# Mutating a minibinder against flagellar FliJ

The starting design was a 66-residue minibinder that laid two helices against the flagellar FliJ protein of Ligilactobacillus.

Target sequence: MKKFQFSLQRVLEYRMTLEDQAKAKFANVQRIINQTEQEIVELGHEKRDMMDVREFNLGRLQVQRRYLAELDNEIMAAQSRLRDLHAEHQKALNEYVEAQKERKVLEKLRDKQKEDYQLEANHEEQKQLDEMANRPKYKMA

Starting binder: SSSSELEEIKEEIIKIIAEAKKLLKIPKKKIEDGDGDDDDEDDIKLYAALIEVLTKSLKEIEELLQ

Structure prediction before any mutation:
Amino acid sequence: MKKFQFSLQRVLEYRMTLEDQAKAKFANVQRIINQTEQEIVELGHEKRDMMDVREFNLGRLQVQRRYLAELDNEIMAAQSRLRDLHAEHQKALNEYVEAQKERKVLEKLRDKQKEDYQLEANHEEQKQLDEMANRPKYKMA
Amino acid sequence: SSSSELEEIKEEIIKIIAEAKKLLKIPKKKIEDGDGDDDDEDDIKLYAALIEVLTKSLKEIEELLQ
Repeated sequence: MKKFQFSLQRVLEYRMTLEDQAKAKFANVQRIINQTEQEIVELGHEKRDMMDVREFNLGRLQVQRRYLAELDNEIMAAQSRLRDLHAEHQKALNEYVEAQKERKVLEKLRDKQKEDYQLEANHEEQKQLDEMANRPKYKMA
Repeated sequence: SSSSELEEIKEEIIKIIAEAKKLLKIPKKKIEDGDGDDDDEDDIKLYAALIEVLTKSLKEIEELLQ
């Protein structure tokens, strides 16, 4: 009696690899989101610090205004990237969930084949026991 | 060879898809006749999902064999 072997084990292992890759992609997008959020926080602090500088020289006031405008542009650009990242995050989550479902389906097939194998093994054992009970006895002369 | 192994996997997938399609007919008929229950609906979902995943895998293998 052969040991149970799942006929699509190689396909299951491939699906497990795809699931791991989707999980890693999802985690990487989350990491980039966290970094972008921190960038926005840091730019906000820099903007507040620059707004608190009091400047009475007209030329320096113009430099300060340009710098504040650049900080606003950087914040707006980071916020725009964050919106795109949230969309990518949802897409990566959906891909990970789908890869997980696909792997689980193959595991259920494996479980069914293993159950069928166990039932067949039990039936063969019972058949052998029945044949042993019905065997003719030898008589010694 | 790796090409011979892919052909064997392809043949096994085709066989399992065909079997799943046959097994799908039973719970679908029960639901159509009004005799279906939650187990029949779960079986339909399982076999449909299996066919979908294996069809995707078959396409991937066929692309590798080209």

The binder's second helix supplied most of the interface. Its L46, A49, L50 and V53 covered a helical stretch of the target around V105, L106 and L109, while its K56 and E60 formed salt bridges with target E102 and R15, respectively. The first helix reached the target's loop residues S7 and L8 and the nearby R10.

All structures and all shifts in binding described here were computed, and none was checked by experiment. Each variant was compared with the parent sequence, meaning the best design up to that point, and every mutation was in the binder.

## 1. A20N

A20, on the first helix, had no stable contact with the target. Replacing it with asparagine produced a large predicted gain, and this variant became the parent sequence. N20 made no lasting contact either, although binder I13 took over from L54 in packing against target L8. The helices may have settled differently, but the contacts did not explain the size of the gain.

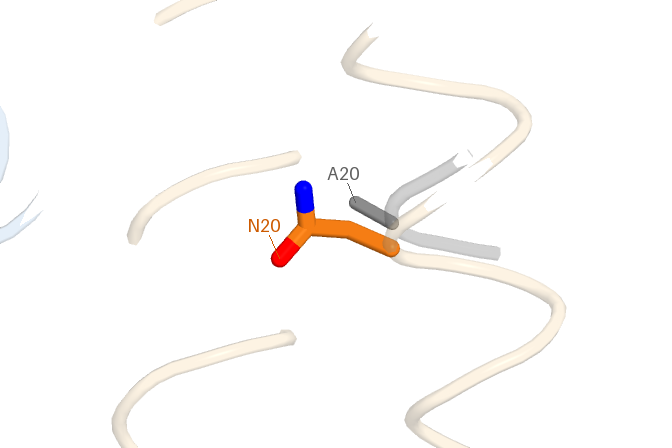
A20N, with the old side chain in gray and the new in orange; target residues, blue in other close-ups, were too distant to draw. Here and below, any dashes link polar atoms that lie close in one sampled model; only those that persist from model to model count as bonds in the text.

## 2. S4A

S4 sat at the start of the first helix, without a regular target partner. Alanine left predicted binding essentially unchanged. It too stayed clear of the target, and the mutation was not kept.

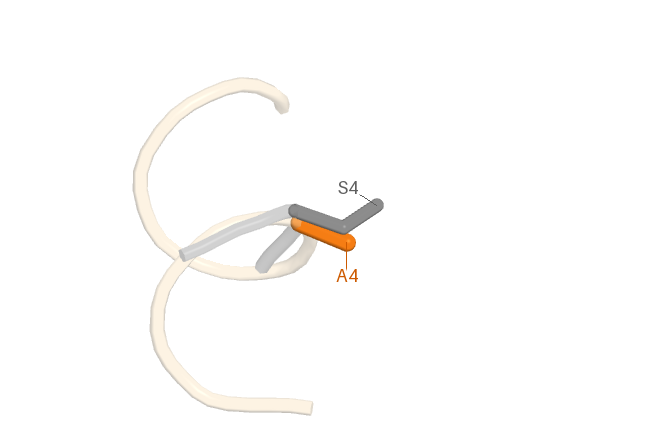
S4A, with no target residue near enough to draw.

## 3. K28E+D40S

Neither K28 on the first helix nor D40 on the second engaged the target. Mutating them together gave a predicted loss. The new residues also lay outside the interface, so contacts offered no explanation, and neither mutation could be singled out.

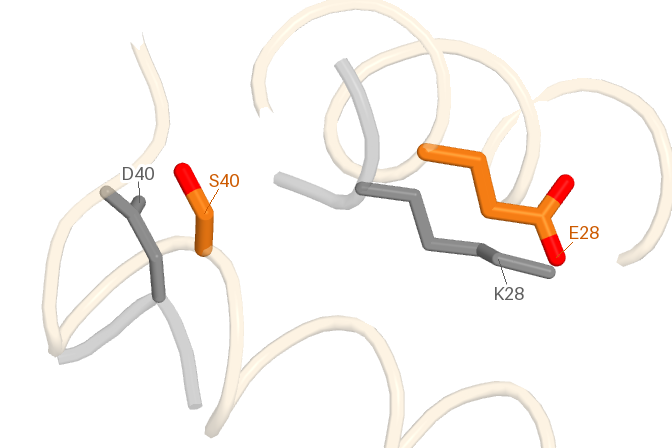
K28E+D40S, with no target residue within drawing range.

## 4. I13Y

In the parent sequence, I13 on the first helix rested against target L8. Tyrosine brought a large predicted loss. The variant could not be placed reliably on the target, possibly because the aromatic ring needed more room than isoleucine had occupied.

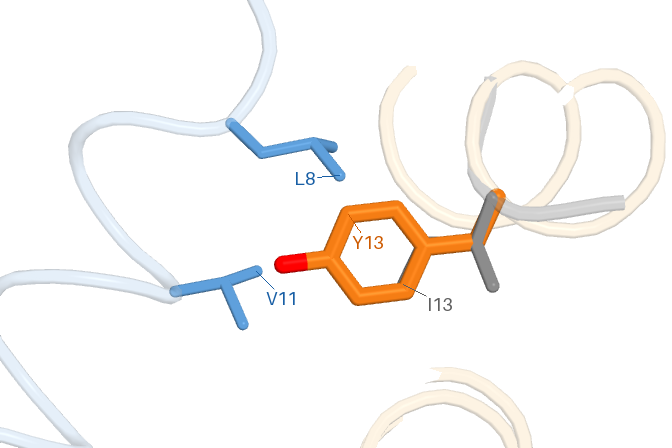
I13Y laid onto the pose of the parent sequence, beside target L8 and V11.

## 5. L23K

L23, farther along the first helix, made no persistent contact. With lysine there, neither a gain nor a loss was predicted. The added positive charge found no steady partner, and the parent sequence retained leucine.

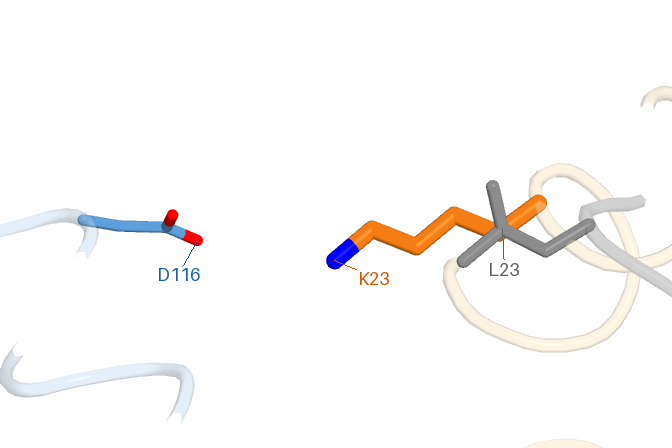
L23K, shown with target D116.

## 6. E12I

E12 on the first helix hydrogen-bonded to target S7 and lay against both S7 and L8. A large predicted loss followed its change to isoleucine, and no dependable binding arrangement emerged. Isoleucine's side chain cannot form that hydrogen bond, and its branching close to the backbone may have crowded the target loop.

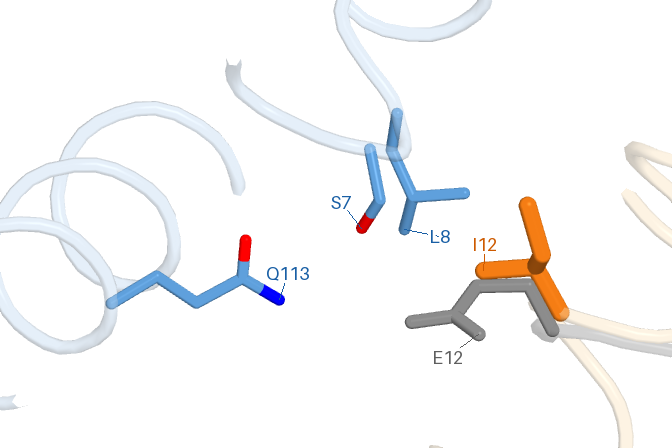
E12I, with target S7, L8 and Q113.

## 7. K15E

K15 was a first-helix residue with no consistent target contact. Reversing its charge led to a predicted loss. Glutamate made no such contact either, which left the cause unclear.

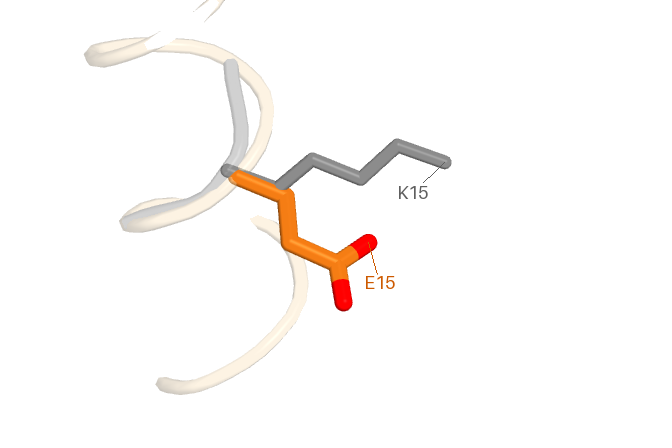
K15E, with no target residue close enough to appear.

## 8. E12W

This variant put tryptophan in place of E12, the binder's partner for target S7 and L8. The result was a large predicted loss, with no trustworthy placement of the binder. Taken with E12I, it suggested that bulky hydrophobic side chains fitted poorly beside this loop.

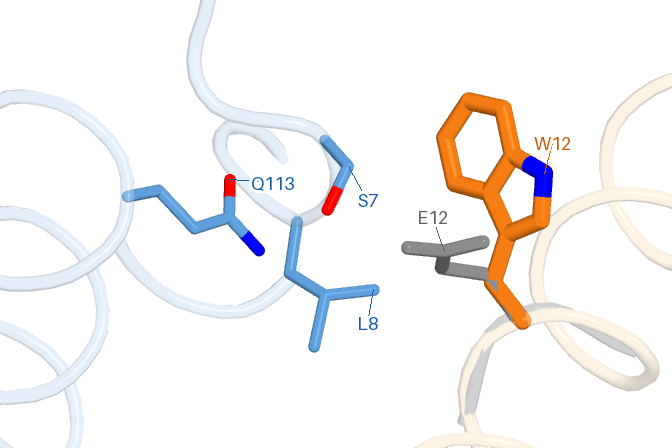
E12W superimposed on the pose of the parent sequence, with target S7, L8 and Q113.

## 9. L50A

L50 on the second helix packed against target V105 and L109. Trimming it to alanine yielded a predicted gain, and the mutation joined A20N in the parent sequence.

A50 only grazed those residues, but the first helix changed partners. Binder E8 formed a salt bridge with target R10, I13 moved from target L8 to V11, and N20 replaced I16 against target L109. Binder E12 stopped packing against target L8. The shorter side chain perhaps let the whole binder reseat, outweighing the local packing it gave up.

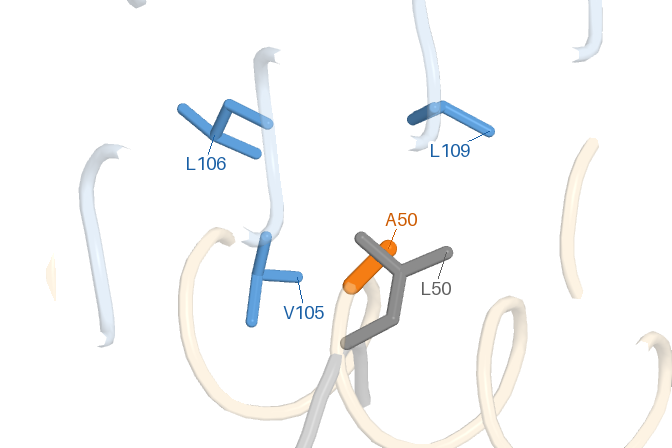
L50A, with target V105, L106 and L109.

## 10. E19D+S57T

E19 on the first helix had no regular partner, whereas S57 on the second touched target Y14 and hydrogen-bonded to target R15. The two mutations together were predicted to be neutral and were not retained. D19 remained unengaged, and T57 preserved both interactions, probably because threonine, like serine, offers a hydroxyl on a short side chain.

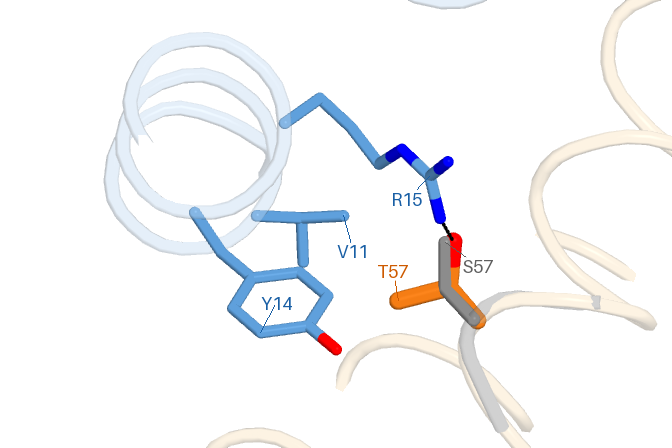
S57T, with target V11, Y14 and R15.

## 11. N20R

By now, N20 on the first helix lay against target L109. Arginine in its place caused a large predicted loss. R20 merely brushed target L109 and Q113, and binder L54 lost its packing with target L106. New contacts from binder E12 to target R10 and binder V53 to target R15 evidently did not compensate. A long, charged side chain may have been ill suited to the hydrophobic surface at L109.

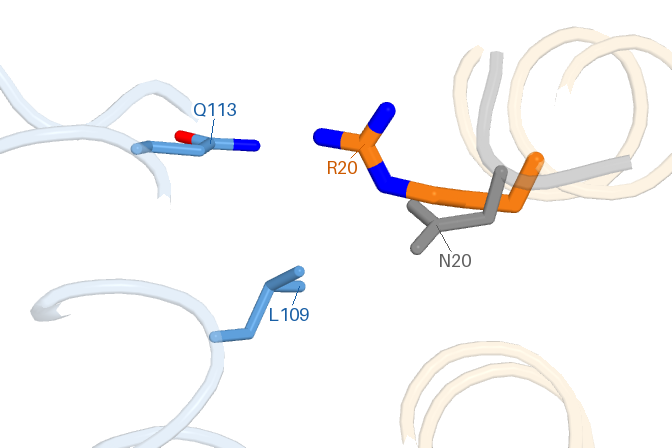
N20R, with target L109 and Q113.

## 12. V53W

V53 sat in the middle of the second helix's binding face, among target E102, V105 and L106. For tryptophan, the predicted loss was large. The binder no longer had a well-defined position on the target, plausibly because a site that fitted valine could not take an indole ring.

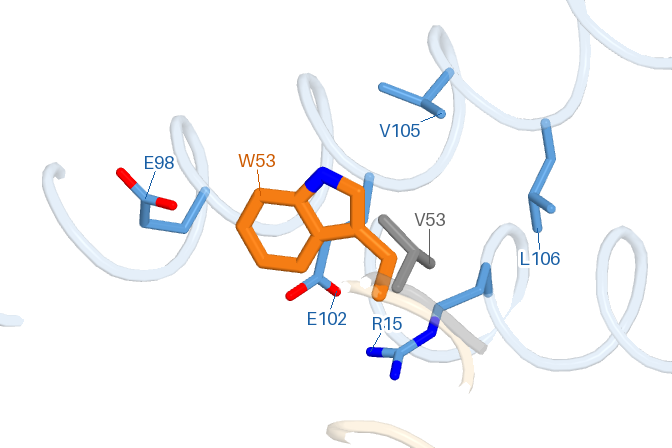
V53W, with target R15, E98, E102, V105 and L106.

## 13. E12N+I16G

On the first helix, E12 now only skimmed target S7, while I16 packed against target S7 and L8. Changing both gave a predicted gain, and the pair entered the parent sequence.

N12 lightly touched target S7, L8, R10 and V11, and G16 just reached L8. Less bulk may have let the helix sit more comfortably by the loop, even though glycine usually destabilizes helices. Neither mutation was tried alone, so the gain belonged to the pair.

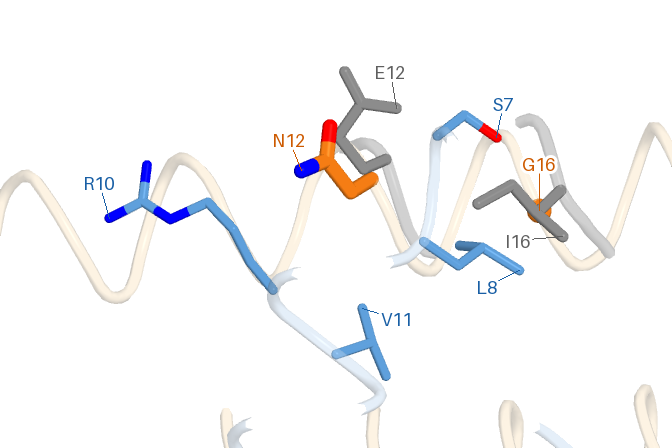
E12N+I16G, with target S7, L8, R10 and V11.

## 14. N12A

The newly installed N12 had only glancing contacts with target S7, L8, R10 and V11. Alanine made no appreciable difference to predicted binding, so asparagine stayed. A12 still brushed all of these but R10. In this background, small size seemed to matter more at position 12 than polarity.

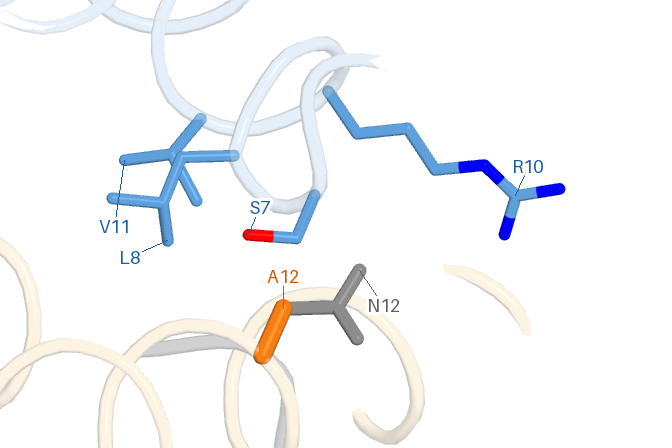
N12A, with target S7, L8, R10 and V11.

## 15. E8D+A49Y

E8 on the first helix paired with target R10, and A49 on the second rested on target V105. Predicted binding held level when both were mutated, and the parent sequence stood.

D8 kept the salt bridge, and Y49 reached target K101 as well as V105. Binder I9 and A50 gained packing against target R10 and L109, respectively, while binder L46 lost target K112 and binder V53 lost target L106. These exchanges may have cancelled out.

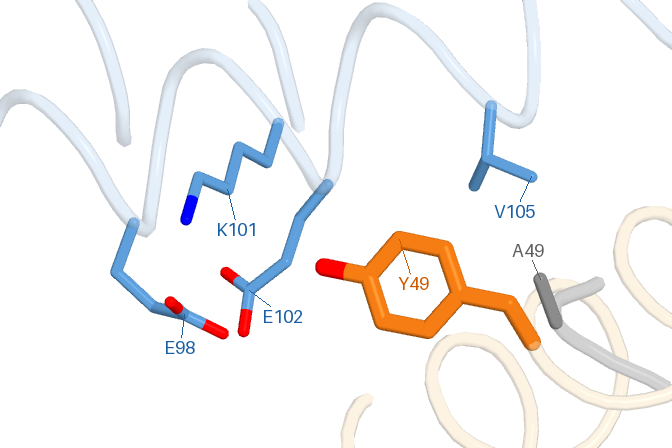
A49Y, with target E98, K101, E102 and V105.

## 16. N20A+A50L

This variant restored two starting residues, replacing N20, which grazed target L8 and L109, and A50, which grazed target V105 and L109. No net gain or loss was predicted, and the reversions were not adopted.

A20 had no stable contact. L50 again packed against target V105 and L109, but binder L46 and Y47 lost L109, and L46 also lost target K112. Since both undone mutations had earlier brought predicted gains, their value apparently depended on the surrounding sequence.

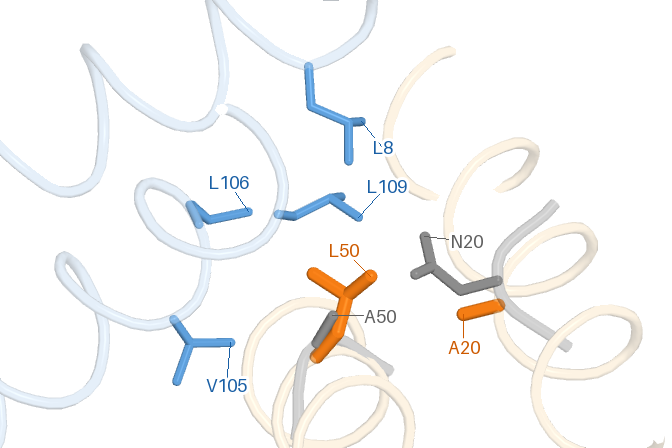
N20A+A50L, with target L8, V105, L106 and L109.

## 17. D43N

D43 on the second helix formed a salt bridge with target K112. Its uncharged counterpart, asparagine, left the prediction about where it was and was not kept. N43 made only marginal contact with K112, suggesting that the bridge contributed little, as is common for charge pairs exposed to water.

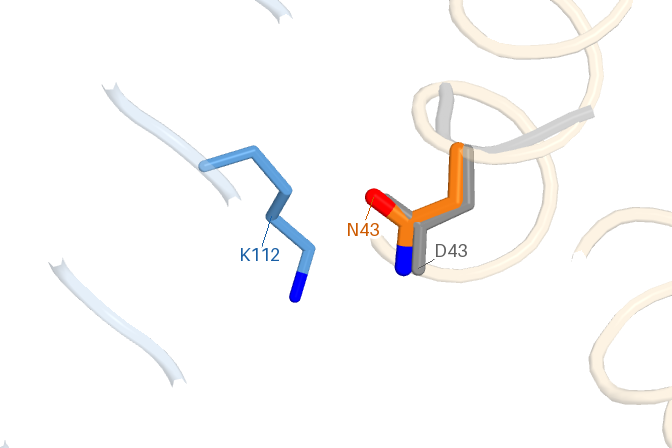
D43N, with target K112.

## 18. I61M

I61, late in the second helix, leaned on target Y14. The methionine variant was predicted to bind about as well as the parent sequence, which remained in place. M61 met the same tyrosine, so either hydrophobic shape appeared adequate.

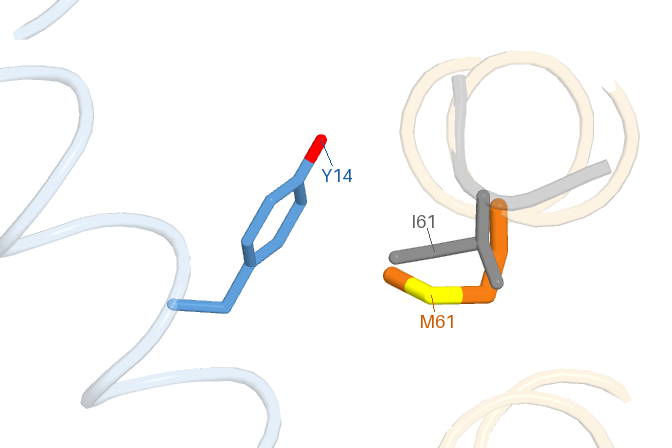
I61M, with target Y14.

## 19. I9T

I9 on the first helix was in faint contact with target R10 and V11. Threonine produced no meaningful predicted change and was not carried forward. T9 touched the same residues just as lightly, consistent with a peripheral position.

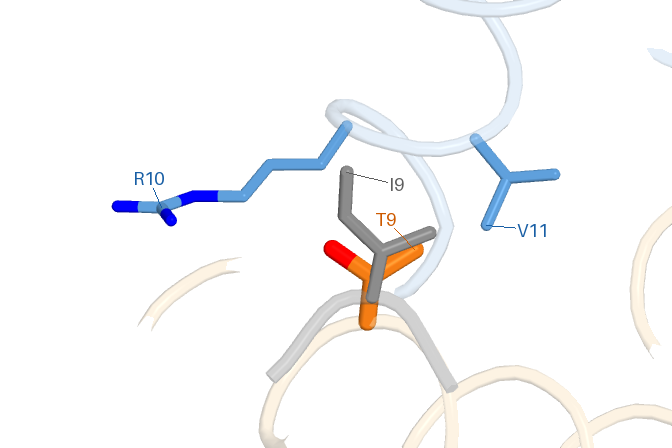
I9T, with target R10 and V11.

## The resulting design

The best design was variant 13, carrying E12N+I16G+A20N+L50A. It showed a large predicted gain over the starting design, and its interface was modelled with confidence.

Final binder: SSSSELEEIKENIIKGIAENKKLLKIPKKKIEDGDGDDDDEDDIKLYAAAIEVLTKSLKEIEELLQ

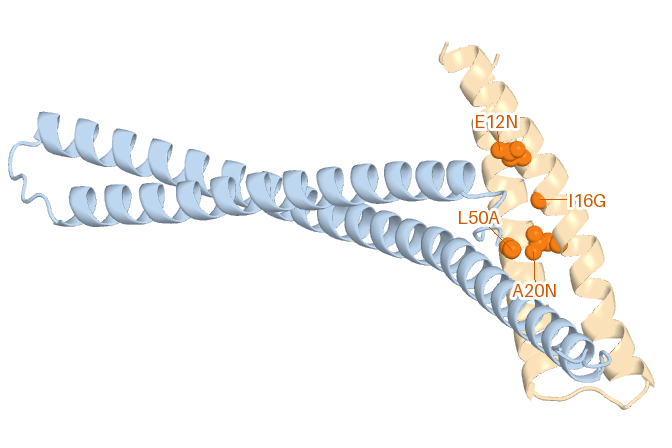
The whole final complex, with the target in pale blue, the binder in pale orange and side chains that differ from the start as orange spheres.

## What this target wants from a binder

The predictions favored a hydrophobic face on the second helix. Binder L46, Y47, A49, V53 and L54 together covered target V105, L106 and L109, with L54 also reaching target L8. Compact aliphatic residues suited position 53 and, on the first helix, position 13 against target V11. Position 49 tolerated tyrosine in a double mutant, and position 61 accepted isoleucine or methionine against target Y14.

Around this core, the favored design matched the target's charges: binder E5 and E8 with target R10, binder E60 with target R15, and binder K56 with target E102. A small hydroxyl residue at position 57 also hydrogen-bonded to R15. The charge on binder D43 appeared dispensable.

The predictions also favored leaving room, with smaller residues at positions 12 and 16 together, facing the target's S7 and L8. Asparagine at 20 and alanine at 50 each helped when introduced, although they could later be reverted together without predicted cost. The changes to avoid were large aromatics at 13 or 53, bulky hydrophobic residues at 12, and arginine at 20. Even away from the interface, K15E and K28E+D40S brought predicted losses, so a lack of contacts did not make a position free to change.